# Editing a nanobody against bacterial dihydrofolate reductase

The target was bacterial dihydrofolate reductase: MAQIILIAAMAENRVIGRDNKLIWHIPSDLRHFKQLTLGQIVVMGRRTFESIGRPLPKRTNVVITRSPHFQPEGVHVFHSLFEALEAFRKSDRIYIAGGADIYRQALPIADLMELTIVHRMYAGDAYFPEWNPSEWETVQTTHTTDTDGTQLVSLSFVTLRRVKKDEKYSYRG

The starting nanobody, numbered sequentially and not by an antibody scheme, was: QLQLVESGGGLVQAGGSMRLSCAASRNSGNYVMGWHRQAPGKQRELVAKIGPAFELYADSVKGRFTISRDNTKNTVYLQMNSLKVEDTAVYYCAAYVGRTEDRYWGQGTQVTVSS

All the structures and binding effects described here were computed, and none was measured.

1. The first mutant carried F54Q, in the nanobody's CDR2, where the phenylalanine had rested against the target's E12, I117 and H119. It was expected to be a much weaker binder than the starting design, which remained the current lead. The mutant could not be placed reliably on the target, so there were no new contacts to read. Glutamine is polar and flexible, and probably could not replace a broad aromatic face lying over an isoleucine and a histidine.

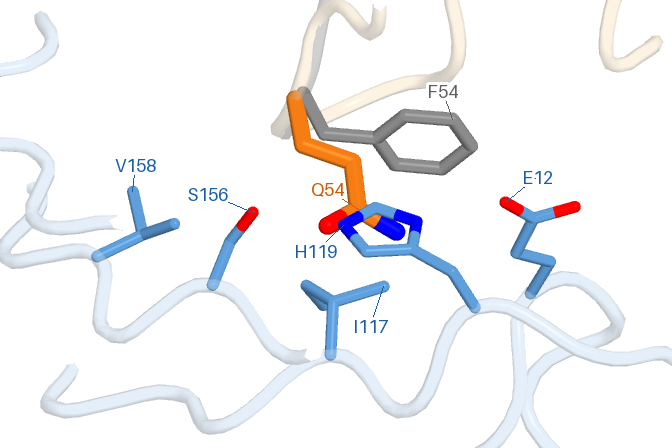
F54Q is overlaid on the earlier pose near target E12, I117 and H119, with the old side chain gray, the new one orange and target residues blue. Each close-up shows one of several predicted models, with close polar atoms joined by dashes; the text counts only contacts that most of the models share.

2. Next door in CDR2, A53K replaced an alanine whose methyl group touched target W131. A much weaker binder was expected here too, and the edit was dropped. No dependable complex emerged. The likely trouble was that a long, charged side chain had been put where a small one sat close to a tryptophan ring, with little room for either its bulk or the water around its charge.

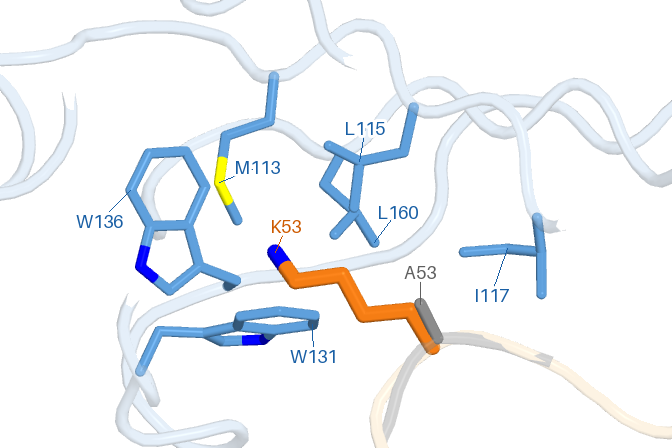
A53K is overlaid on the earlier pose among target residues including L115, W131, W136 and L160.

3. N30K in CDR1 was paired with F54H in CDR2. The asparagine had lain against target E130, and the phenylalanine against target E12, I117 and H119. This mutant was expected to be a far weaker binder than the current lead, and its position on the target was uncertain. Histidine keeps a ring but is smaller and more polar than phenylalanine, so the loss would fit the glutamine result. The lysine could also have contributed, however attractive a nearby glutamate might look.

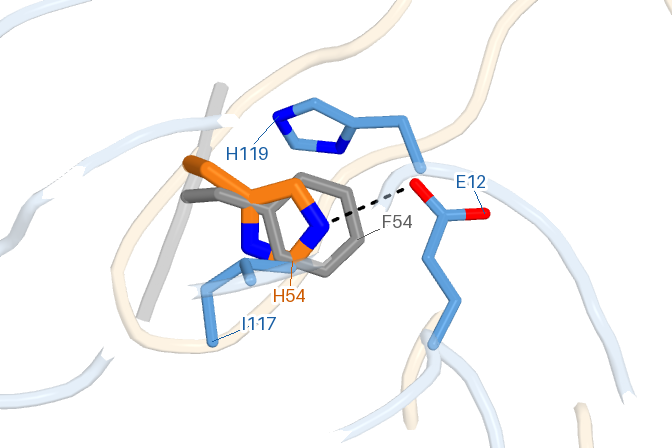
F54H is shown with target E12, I117 and H119.

4. P52R changed a CDR2 proline that leaned on target W131, while Y96V changed a CDR3 tyrosine that met target M121. Together they were expected to make a much weaker binder, and neither was kept. The model offered no trustworthy arrangement of the two proteins. Arginine may have disturbed both the loop's turn and its compact contact with the tryptophan, and valine may have been too short to reach the methionine, but the two effects could not be separated.

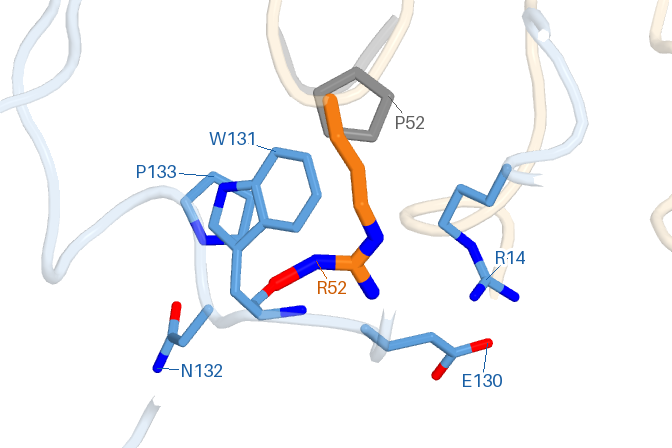
P52R is shown near target R14, E130, W131 and P133.

5. V32R, in CDR1, replaced a valine tucked against target E12 and M121. The expectation was a much weaker binder, leaving the starting design as the current lead. No convincing binding mode was found. Arginine can pair with glutamate, but target E12 already had a salt bridge with the nanobody's K49. A second, bulky positive side chain probably crowded a spot that suited a small hydrophobic one.

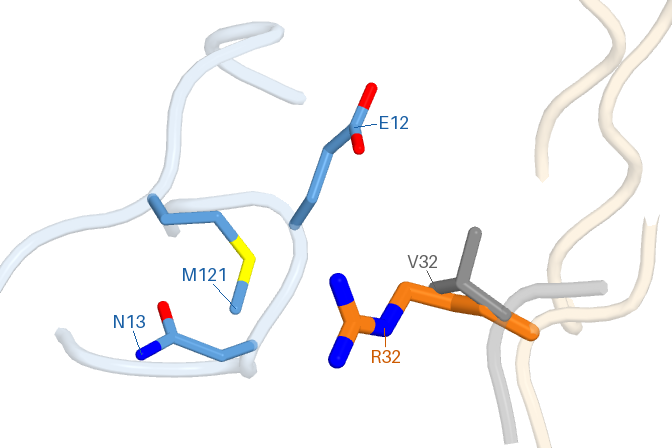
V32R is shown with target E12, N13 and M121.

6. Y96L and E101T were both in CDR3, where the tyrosine had touched target M121 and the glutamate had no lasting contact. This mutant was expected to be a stronger binder and became the current lead. L96 lay against target E12, N13 and M121, and T101 also reached M121. Elsewhere, the nanobody's L56 picked up target H143, its V32 lost target M121, and its R99 came close to the like charge of target R14. Leucine may have fitted this surface more snugly than the tyrosine ring, and threonine may have suited a methionine neighbour better than a carboxylate did. Neither edit was tested alone.

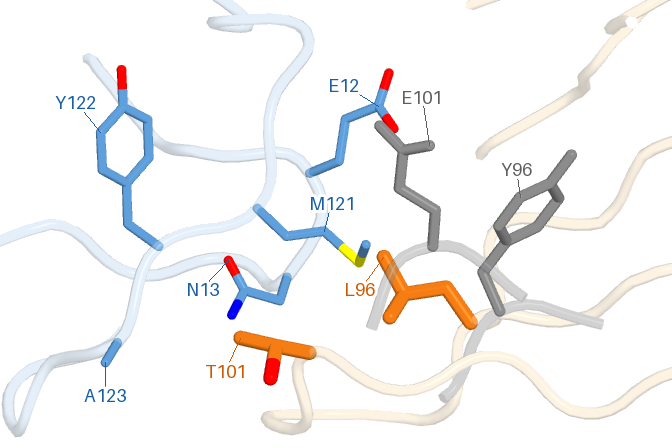
Y96L and E101T are shown with target E12, N13, M121, Y122 and A123.

7. L56D altered the CDR2 leucine lying across target H119 and H143. With it came R99W, at the CDR3 arginine that rested on target Y127 near target R14. The pair was expected to give a far weaker binder than the current lead and was discarded. With no reliable complex to inspect, the cause remained open. Aspartate would have replaced a nonpolar contact with a charge that is costly to bury, while tryptophan, though it removed the positive charge, may have been too large for the loop's position.

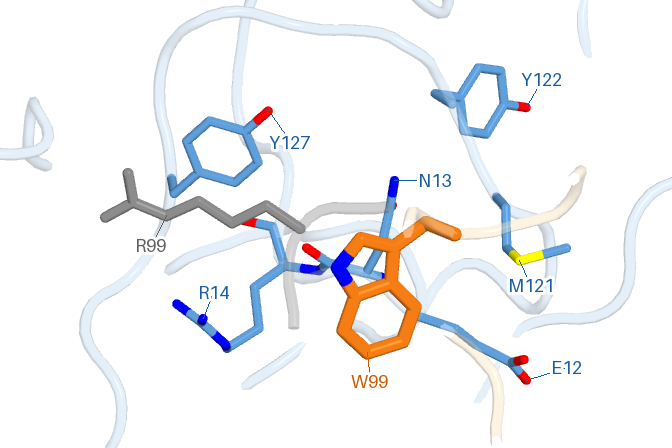
R99W is overlaid on the earlier pose near target N13, R14 and Y127.

8. G29A in CDR1 came with T100S in CDR3. The glycine had only grazed target P133, and the threonine had used its backbone to hydrogen-bond to target N13. A stronger binder was expected, so both edits entered the current lead. A29 now sat firmly against target P133, and S100 kept the backbone bond. The nanobody's R99 gained its own backbone hydrogen bond to target N13, while its T101 lost target M121. The added methyl plausibly filled a small gap, and serine may have let CDR3 settle differently, but the gain belonged to the pair.

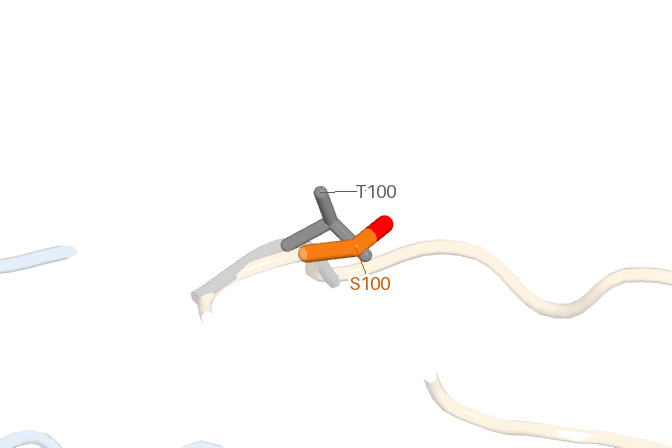
T100S is shown with no target residue close enough to be drawn.

9. R99G removed the CDR3 side chain that lay on target Y127 and close to target R14, at a position whose backbone bonded to target N13. The mutant was expected to be a stronger binder and took over as the current lead. G99 made a backbone-to-backbone hydrogen bond with target N13. The nanobody's V32 firmed up against target E12, and its T101 found target A123. Relief of the repulsion between two arginines probably outweighed the lost tyrosine contact, and glycine's freedom may have helped the two main chains meet.

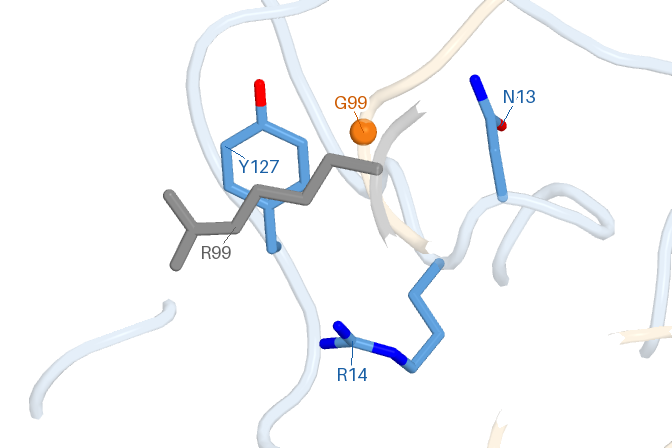
R99G is shown with target N13, R14 and Y127.

10. N30R and V32I were made together in CDR1. The asparagine had lain against target E130 and hydrogen-bonded to the backbone of target W131, and the valine had touched target E12. Compared with the current lead, this was expected to be a much weaker binder, and it found no well-defined place on the target. Arginine probably could not reproduce the short reach of asparagine's hydrogen bond, and even isoleucine's extra carbon may have crowded position 32. As with N30K, a second edit prevented assigning the loss to position 30.

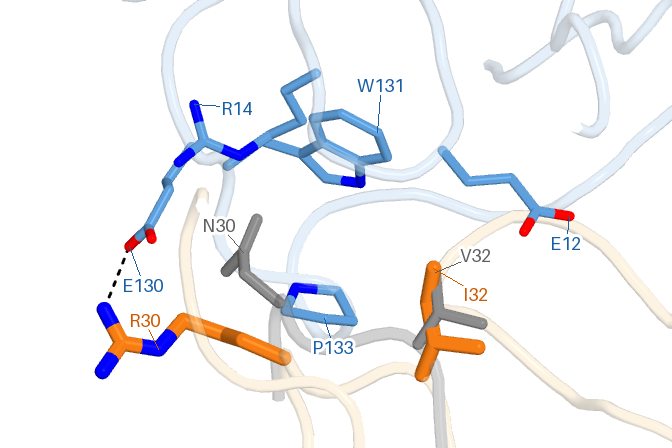
N30R and V32I are shown with target E12, R14, E130, W131 and P133.

11. A53G and F54W changed neighbouring CDR2 residues, the alanine on target W131 and the phenylalanine on target E12, I117 and H119. The mutant was expected to bind about as well as the current lead and was not adopted. G53 gave up the tryptophan contact and made a backbone hydrogen bond to target T141. W54 retained the phenylalanine's partners and added target V158. The site evidently had room for a larger aromatic ring, though gains and losses between the edits may have cancelled.

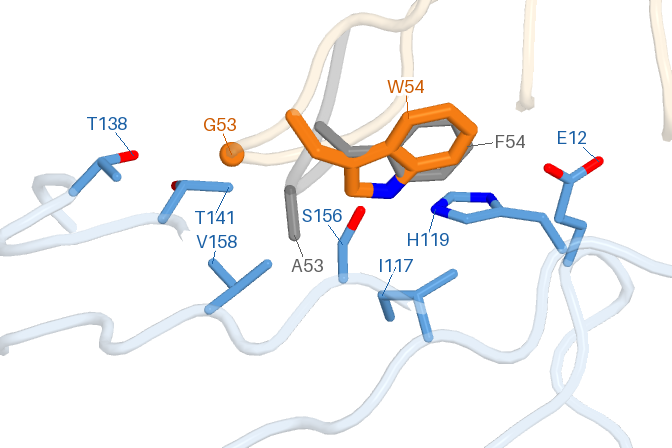
F54W and A53G are shown with target residues including E12, I117, H119, T141 and V158.

12. G98T added a side chain to a CDR3 glycine that only brushed target N13 and R14. Expected binding was essentially unchanged, and the current lead stood. T98 lay against target R14 and Y127, and the nanobody's N30 gained packing and a hydrogen bond with that same arginine. The extra contacts did not explain the flat result, although restricting a glycine's backbone could have offset them.

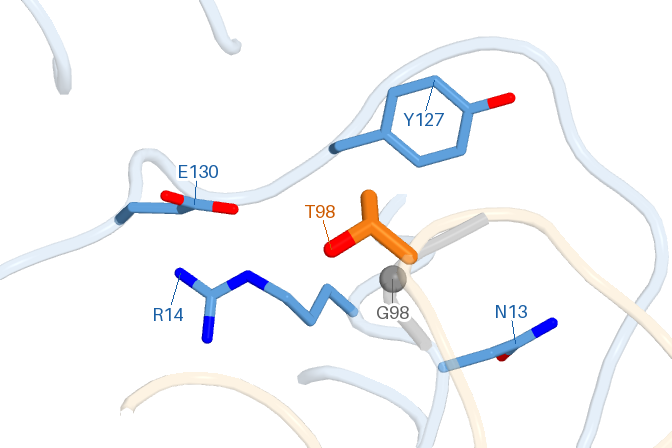
G98T is shown with target N13, R14, Y127 and E130.

13. G98T was tried with M33V, at a CDR1 methionine that had no persistent contact with the target, while the glycine had only skimmed target N13 and R14. This mutant was expected to be neither a stronger nor a weaker binder. V33 also stayed clear of the target, and the nanobody's T98 and N30 made the same new contacts as with G98T alone. The edit at position 33 therefore seemed to matter little to the interface.

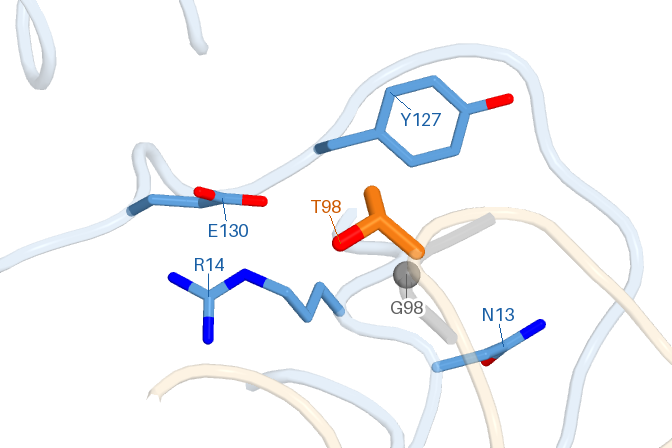
G98T, from the mutant that also carried M33V, is shown with target N13, R14, Y127 and E130.

14. F54W was combined with G98T, changing the ring on target E12, I117 and H119 and the glycine near target N13 and R14. The result was expected to be a binder on a par with the current lead. W54 kept the same partners, this time without target V158, and T98 again met target R14 and Y127. The nanobody's A53 shifted from target W131 to L160. The larger ring may have nudged CDR2, exchanging one contact for another without a net benefit.

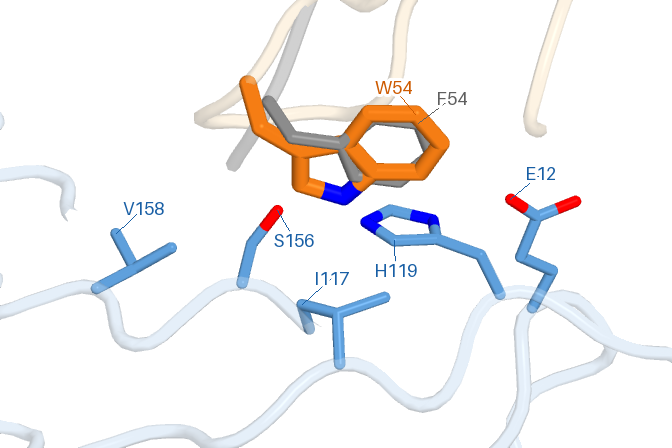
F54W is shown with target E12, I117, H119, S156 and V158.

15. Y31N replaced a CDR1 tyrosine with no stable target contact, alongside G98T at the glycine bordering target N13 and R14. Again, little change in binding was expected, and the edits were left behind. N31 did not engage the target. T98 added a hydrogen bond to target R14 to its packing on R14 and Y127, while the nanobody's A53 lost target W131. A hydrogen bond to a surface arginine often just replaces one to water, which may be why it bought so little.

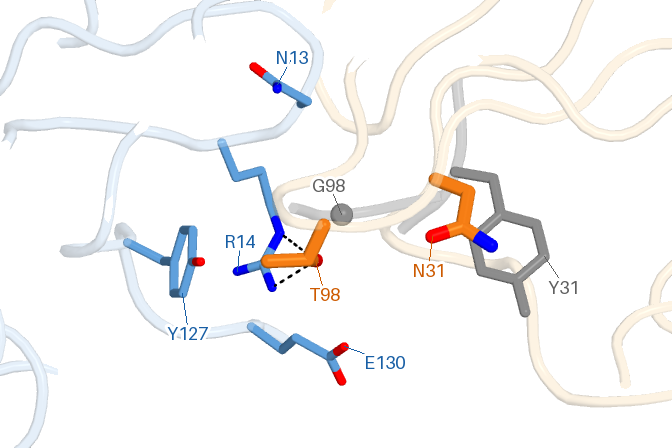
G98T and Y31N are shown with target N13, R14, Y127 and E130.

16. E55T in CDR2 and R103P in CDR3 changed residues that made only glancing contact with target H143 and M121, respectively. A binder of similar strength was expected, so the current lead was retained. T55 remained marginal, whereas P103 settled against target M121. Both positions probably lay at the rim of the interface, where the charges removed and the small contact added counted for little overall.

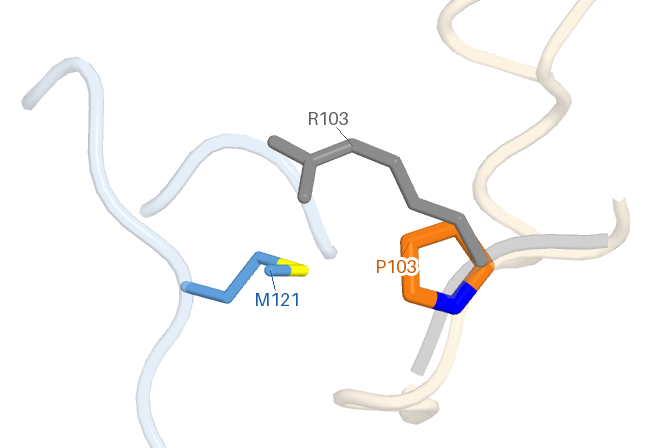
R103P is shown with target M121.

17. D102E lengthened a CDR3 aspartate that scarcely reached target M121. The mutant was expected to bind much like the current lead and was not taken forward. E102 made the same faint contact, as might be anticipated when the charge is preserved and the side chain has no close partner.

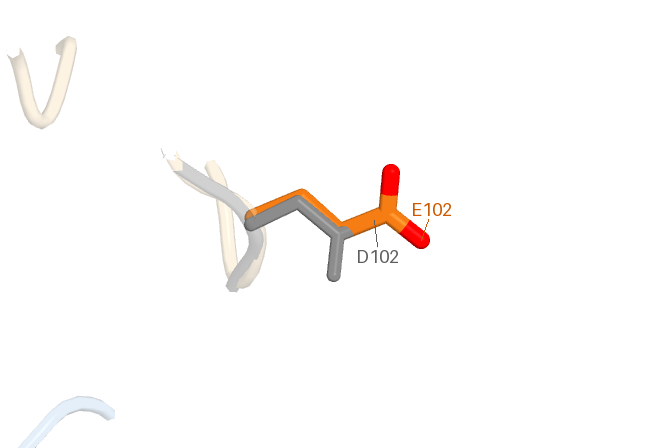
D102E is shown with no target residue near enough to be drawn.

18. E55D shortened the CDR2 glutamate at the edge of target H143. No appreciable change in binding was expected, and the current lead stayed in place. D55 still only grazed that histidine. Together with the threonine tried earlier, this suggested that position 55 contributed little, despite lying between two residues that packed against the target.

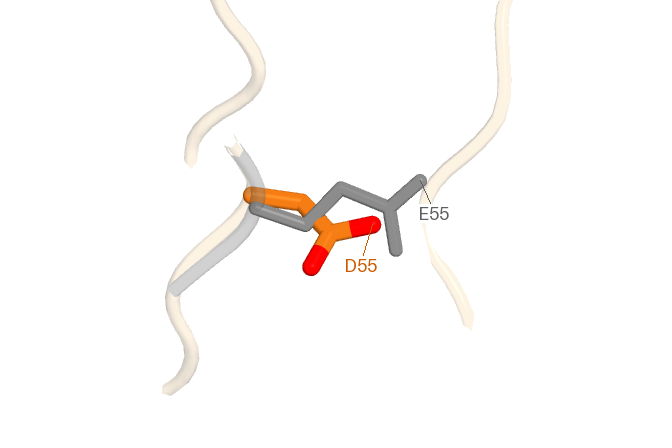
E55D is shown with no target residue within drawing distance.

The best design overall was mutant 9, which carried G29A, Y96L, R99G, T100S and E101T. It was expected to be a much stronger binder than the starting nanobody, and its interface was predicted with confidence.

Its sequence was: QLQLVESGGGLVQAGGSMRLSCAASRNSANYVMGWHRQAPGKQRELVAKIGPAFELYADSVKGRFTISRDNTKNTVYLQMNSLKVEDTAVYYCAALVGGSTDRYWGQGTQVTVSS

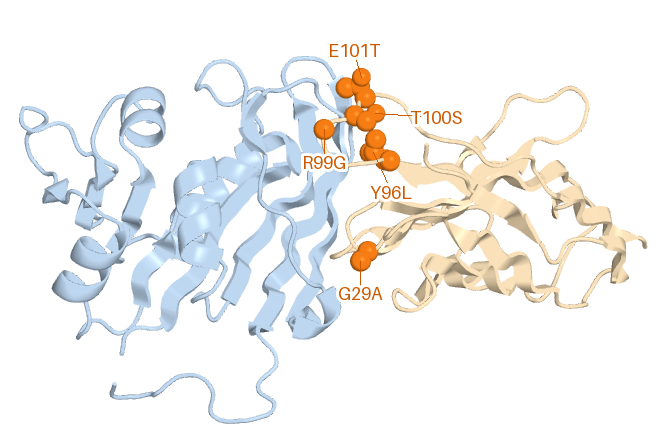
The whole final complex is shown with the target pale blue, the nanobody pale orange and the side chains that differ from the start as orange spheres.

In CDR2, the predictions favored compact residues, P52 and A53, against target W131, a large hydrophobic aromatic at 54 over target E12, I117 and H119, and leucine at 56 across target H119 and H143. Phenylalanine and tryptophan both served at 54. The nanobody's K49 supplied a salt bridge to target E12, though no edit tested its importance. In CDR1, the favored design had alanine at 29 on target P133, asparagine at 30 bonding to the backbone of target W131, and a small hydrophobic valine at 32 beside target E12.

In CDR3, the predictions favored leucine at 96 against target E12, N13 and M121, followed by small residues at 99 to 101. G99 and S100 offered their backbones to target N13, and T101 rested on target A123. Edits at nanobody positions 31, 33, 55, 98, 102 and 103 left predicted binding about the same, even when they added contacts.

The clearest things to avoid were a polar replacement for the ring at 54, long positive side chains at 32 or 53, and an arginine at 99 facing target R14. Long positive residues at 30 or 52, isoleucine at 32, aspartate at 56, valine at 96 and tryptophan at 99 were also suspect, but each appeared only alongside another edit. Overall, the predictions favored close nonpolar packing and backbone hydrogen bonds over added charge.